Target: a DAGKc domain-containing protein from the Terrabacteria group, possibly just one domain of it.

Target sequence: MFAPRLGTLEGKVIGTLWNNRPHGDEFLQQLGEELRARYKVAEVVHRKKVFINSRAPMDVLEELRDRCDAVVVGIGD

Starting minibinder: SPASALTEETLKAIAAHMGFELDLAAAVEPTEDPLEALAEAEELLEAAAEAEAEEEGEENPPPGPSFDLILLVLDPETGIADYRHFKVRPIPQ

All structures and effects on binding described here are computational predictions, not measurements.

## Design 1: L11V+I14H

Computationally, the binder carrying L11V+I14H binds less well than the incumbent, the best design so far (here, the starting one). Both mutations sit in binder helix 1. V11 still reaches target L31 but loses V72. H14 hydrogen-bonds to target E34 and the backbone of F27 and L31, but gives up isoleucine's packing against L35 and Y39. The new polar contacts probably cannot repay the lost hydrophobic ones.

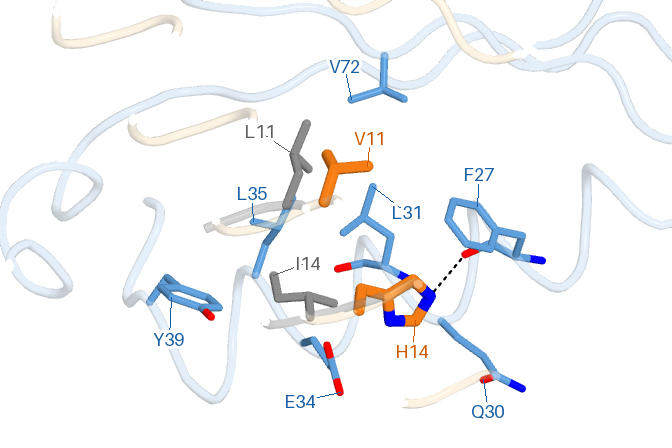
L11V+I14H, with old side chains gray, new ones orange and target residues, including L31, E34 and V72, blue. Only one of the repeated predictions is pictured each time, with dashes for its possible hydrogen bonds; the text counts only contacts that most of the models share.

## Design 2: A3L+L6Y

The A3L+L6Y variant's affinity is estimated to be close to the incumbent's. In the binder's N-terminal loop, L3 only grazes the target, while Y6 extends leucine's contact with target T8 to G7 and L9. Extra bulk against this target loop seems to buy little, and the starting design stays.

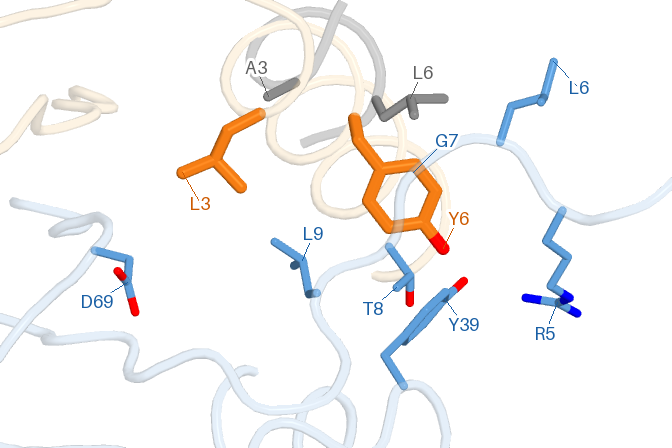
A3L+L6Y beside target G7, T8 and L9.

## Design 3: T10M+I70A

T10M+I70A is predicted to be unfavorable for binding. In helix 1, M10 touches target L9 and Y39, as threonine did. In binder strand 2, A70 keeps the backbone hydrogen bond to target V73. These unchanged contacts do not explain the drop.

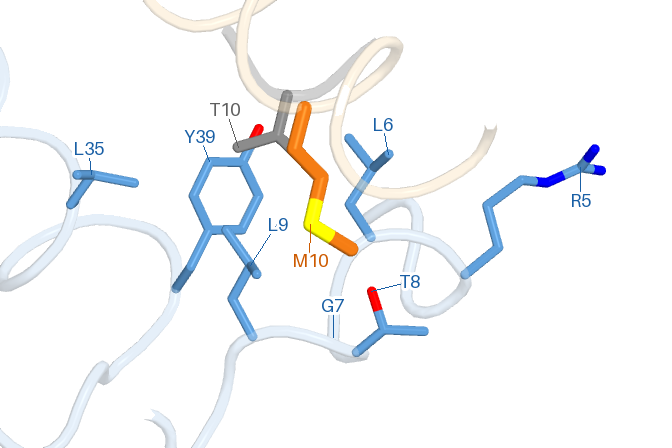
T10M near target L9 and Y39.

## Design 4: A13L+L35K

In the model, the binder carrying A13L+L35K binds less well than the incumbent. L13 in helix 1 merely brushes target Y39, as alanine did. In helix 2, L35 lay against target M58, L61, E62 and R65. Lysine forms a salt bridge with E62, but stops packing against R65 and brings a like charge near it, a plausible cost.

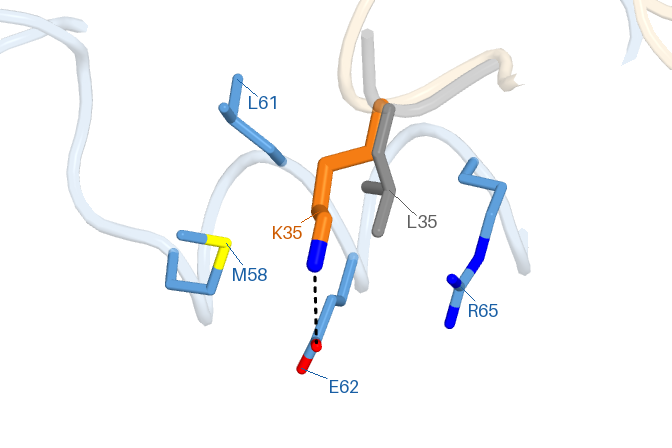
L35K among target M58, L61, E62 and R65.

## Design 5: A13E+V88A

The A13E+V88A variant's affinity is estimated to be higher than the incumbent's, and both mutations carry forward. Where alanine hardly reached target Y39, E13 hydrogen-bonds to it and forms a salt bridge with target R5. A88, in strand 3, loses valine's contact with target F27. Glutamate's new polar partners are the likelier explanation, though neither mutation is tested alone.

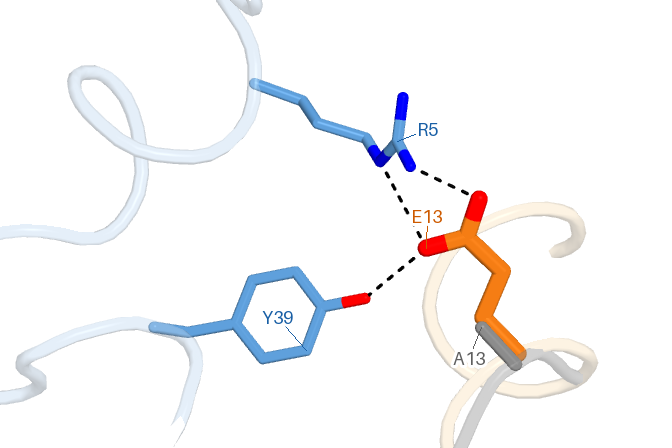
A13E with target R5 and Y39.

## Design 6: E43I+L69N

E43I+L69N is predicted to weaken binding. In helix 2, I43 still touches target R55 but cannot keep glutamate's salt bridge. In strand 2, N69 contacts target V72 instead of F27, putting a polar amide in hydrophobic surroundings. Either change could be responsible.

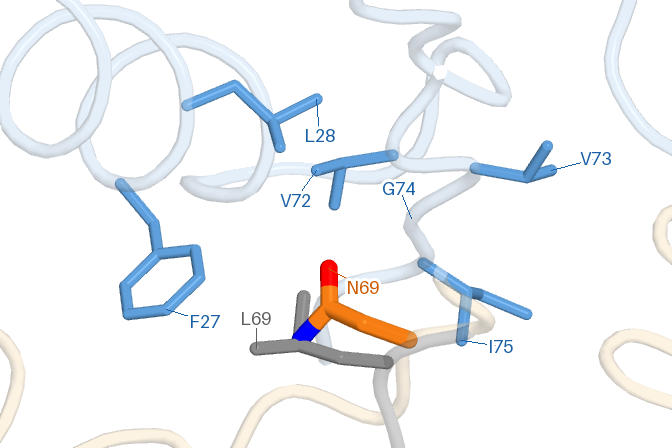
L69N near target F27 and V72.

## Design 7: L35V+E42D

Computationally, the binder carrying L35V+E42D binds comparably to the incumbent, which stays. Both sites are in helix 2. V35 keeps leucine's partners, target L61, E62 and R65, and also touches M58. The shorter D42 retains the salt bridge to target K49 but loses packing on L17, R55 and A56 and the hydrogen bond to A56's backbone. Keeping each side chain's chemical character may be enough here.

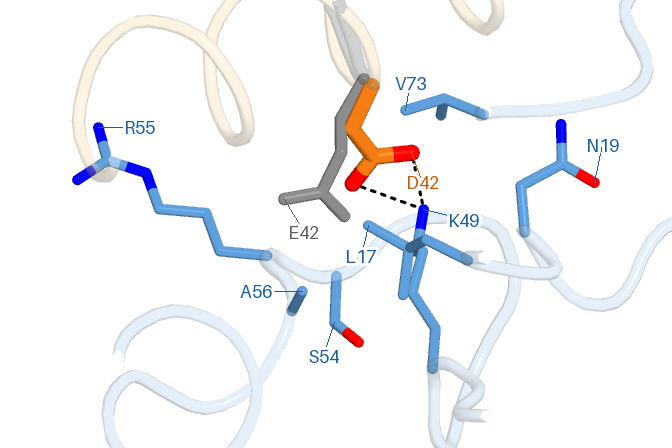
E42D near target L17, K49, R55 and A56.

## Design 8: E9L+E46D

The E9L+E46D variant's estimated affinity is about level with the incumbent's, so neither mutation is kept. Position 9 in helix 1 makes no stable target contact with either residue. In helix 2, D46 keeps the salt bridge to target K49, loses the one to R21, and packs against N53 instead of I52. A shorter acid apparently suffices beside these basic residues.

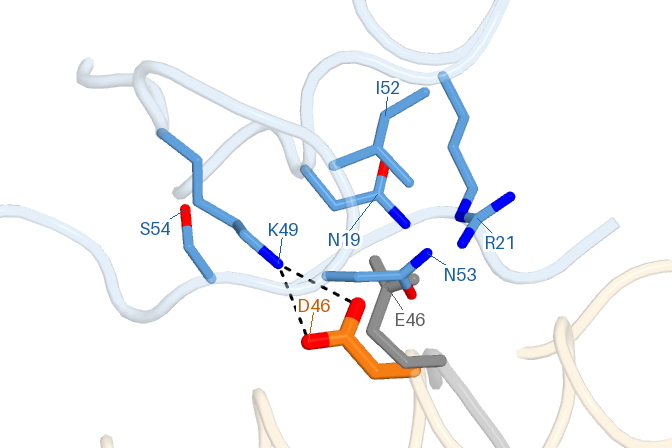
E46D with target R21, K49, I52 and N53.

## Design 9: H17G+L69F

H17G+L69F is predicted to be neutral for binding and is not adopted. Glycine in helix 1 gives up histidine's hydrogen bond and packing with target R38. F69 in strand 2 keeps leucine's contact with target F27 and adds V72. Both effects may be small, or a better hydrophobic fit may offset the loss.

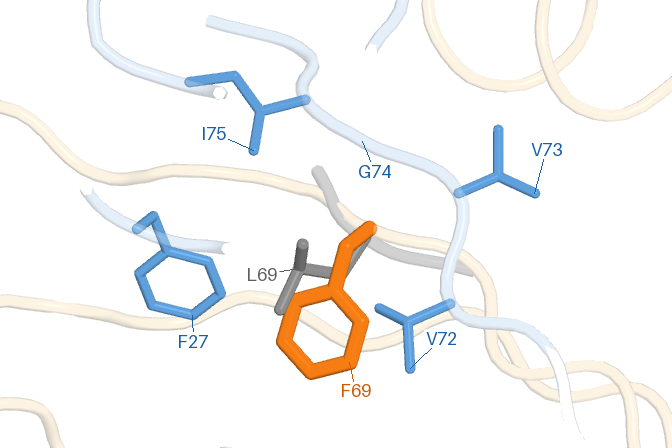
L69F against target F27 and V72.

## Design 10: E13L+L45A

The binder carrying E13L+L45A is computed to bind less well than the incumbent. L13 loses the salt bridge to target R5 and the hydrogen bond to Y39. In helix 2, L45 covered target V73, G74 and G76, whereas alanine just grazes G74. Glycines leave the backbone exposed, and covering it probably takes a long side chain. Both losses may contribute.

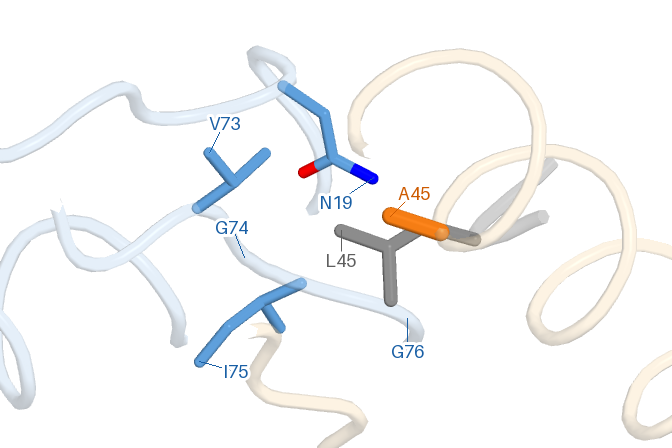
L45A beside target V73, G74 and G76.

## Design 11: T10M+A39E

The T10M+A39E variant's affinity is estimated to exceed the incumbent's, so it takes over. M10 keeps threonine's contacts with target L9 and Y39 and now also reaches target L6 and G7. In helix 2, E39 packs against target L61, where alanine touched R55, and forms no salt bridge. Flexible methionine may suit the target's N-terminal loop, but the credit cannot be split. Its presence here does cast suspicion on I70A in design 3.

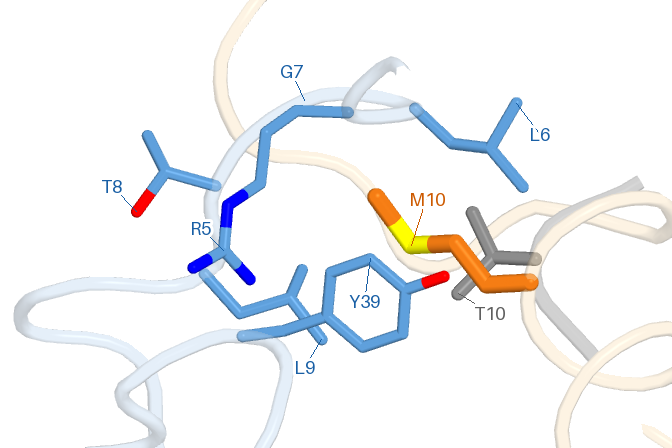
T10M with target L6, G7, L9 and Y39.

## Design 12: I14V+L72V

I14V+L72V is predicted to be unfavorable for binding. V14 keeps isoleucine's partners, target L31, E34, L35 and Y39, and V72 in binder strand 2 keeps its backbone hydrogen bond to target V71. Elsewhere, binder L6 loses its packing against target L9, I14 and A70. The smaller side chains may let the interface shift.

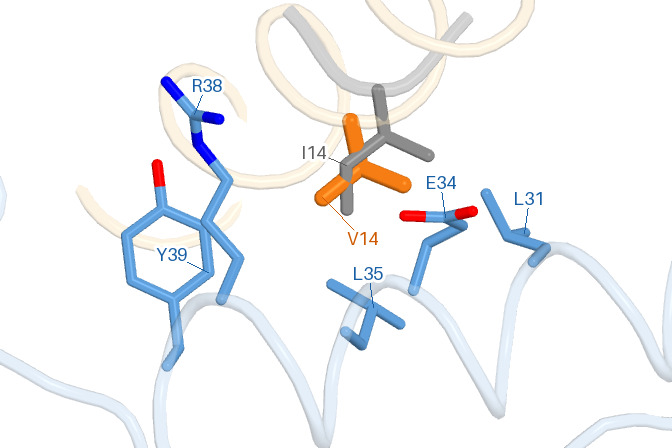
I14V against target L31, E34, L35 and Y39.

## Design 13: L6A+F67W

Computationally, the binder carrying L6A+F67W binds far less well than the incumbent. Alanine in the N-terminal loop abandons leucine's packing against target L9, I14 and A70. W67 in strand 2 keeps phenylalanine's contacts with target F27 and I75 and adds H23 and D77. Uncovering the hydrophobic patch at position 6 is a plausible cause, though tryptophan could also fit poorly.

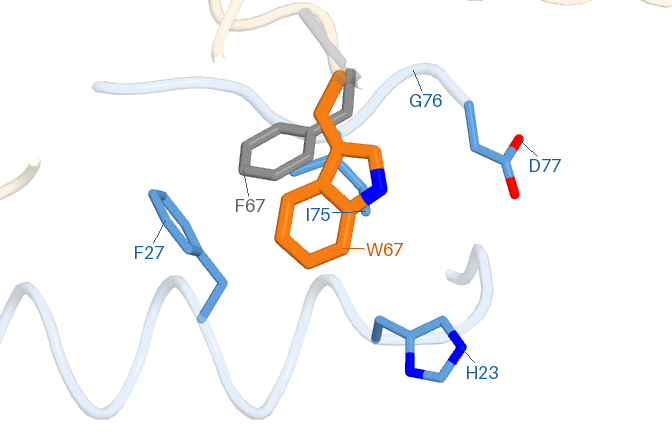
F67W among target H23, F27, I75 and D77.

## Design 14: I70A+L72V

The I70A+L72V variant's affinity is estimated to be far below the incumbent's. Both strand 2 residues keep their backbone hydrogen bonds, to target V73 and V71 respectively, so their direct contacts offer no explanation. Each mutation has already appeared in a design predicted to be weaker. The larger side chains may support the binder's own fold and hold this strand in place.

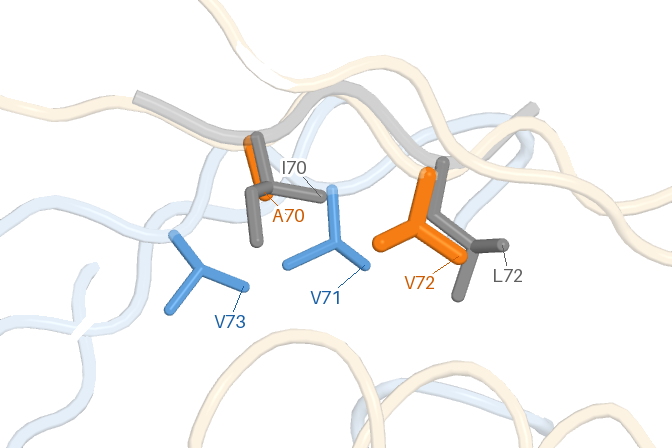
I70A+L72V opposite target V71 and V73.

## Design 15: P63L+L72V

P63L+L72V is predicted to weaken binding. Loop residue P63 had no stable target contact, while leucine touches target H23 and D77 and makes a backbone hydrogen bond to H23. Binder V72 still pairs with target V71, but binder L6 again loses target L9, I14 and A70. This recurring pattern points toward L72V, although removing proline may also loosen the loop.

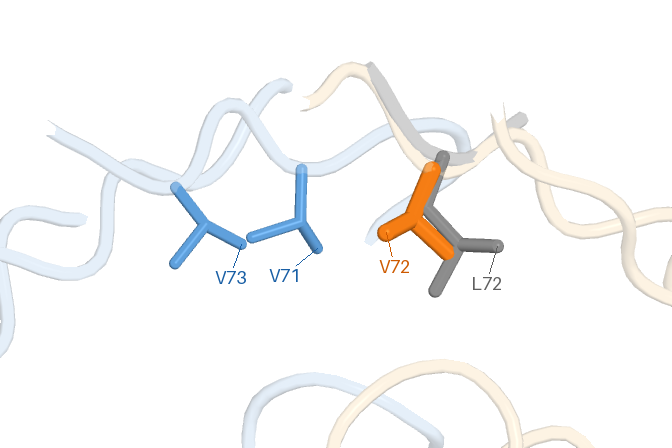
L72V opposite target V71 and V73.

## Design 16: L35K+V73I

In the model, the binder carrying L35K+V73I binds less well than the incumbent. I73 in strand 2 only skims target D69 and A70, as valine did. K35 retains target M58 and L61 but loses E62 and R65, with no salt bridge this time. Together with designs 4 and 7, this suggests that position 35 prefers an uncharged aliphatic residue.

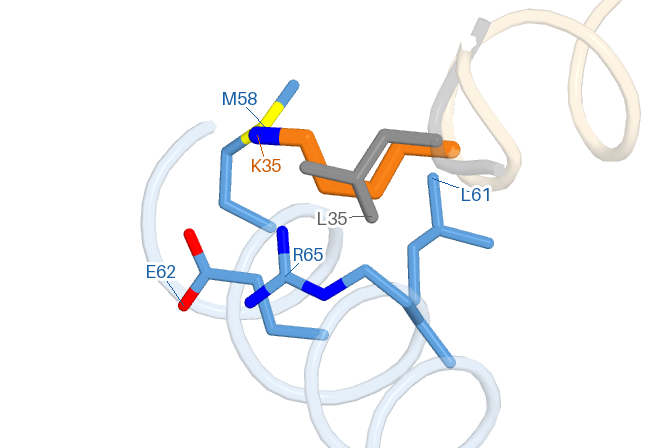
L35K near target M58, L61, E62 and R65.

## Design 17: A3Q+S4L

The A3Q+S4L variant's affinity is estimated to be lower than the incumbent's. In the N-terminal loop, A3 lightly touched target T8, and S4 brushed T8, L9 and K12. Neither replacement makes a stable contact, and binder L6 moves from target L9, I14 and A70 to T8. Displacing that leucine probably matters more than losing the light contacts.

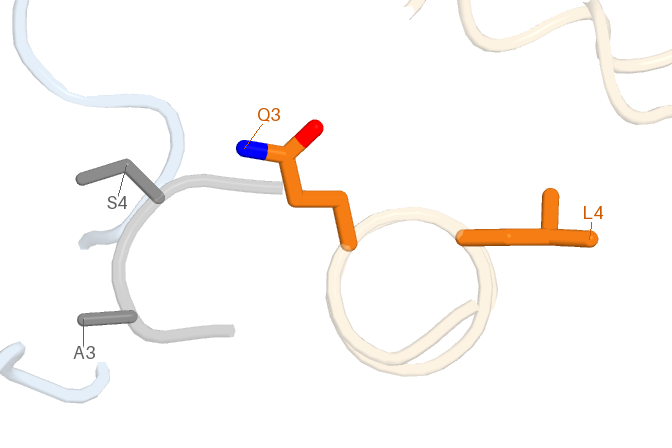
A3Q+S4L, with the old binder laid onto the new pose and no target residue close enough to draw.

## What the predictions favor

The best design overall is design 11, carrying T10M+A13E+A39E+V88A. Its modelled interface is confident, and it is predicted to bind far better than the start.

Final sequence: SPASALTEEMLKEIAAHMGFELDLAAAVEPTEDPLEALEEAEELLEAAAEAEAEEEGEENPPPGPSFDLILLVLDPETGIADYRHFKARPIPQ

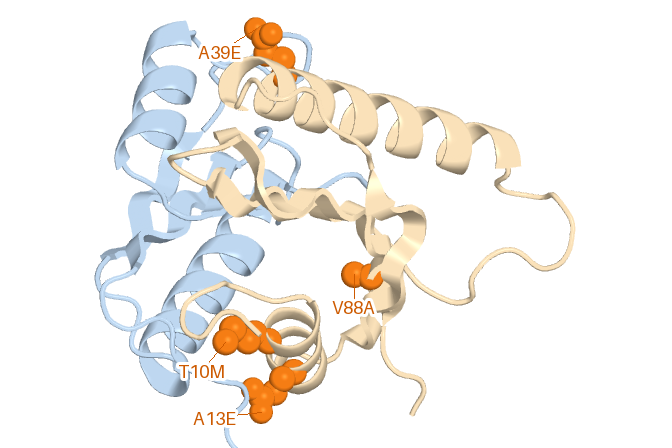
The final complex, with the target pale blue, the binder pale orange and the mutated side chains as orange spheres.

The predictions favor hydrophobic coverage with polar partners around it. Binder L6 and M10 cover the region around target L9, while L11, I14, M18, F67 and L69 cover the helix bearing target F27 and L31. Position 69 appears to accept phenylalanine too. Helix 2 favors leucine or valine at 35, against target L61, and a long aliphatic side chain at 45, over target V73 and G74.

Acids suit binder positions 13, 42 and 46. In the final model, E13 pairs with target R38 and Y39, E42 reaches R55 and the A56 backbone, and E46 pairs with R21 and K49. Strand 2 hydrogen-bonds along the backbone of target D69, V71, V73 and G76, and seems to need full-sized hydrophobic residues at 70 and 72.

The models argue against lysine at 35, polar replacements at 14 or 69, shrinking 6, 45, 70 or 72, and changes that dislodge binder L6. Because mutations were tested in pairs, each single-position preference remains an inference.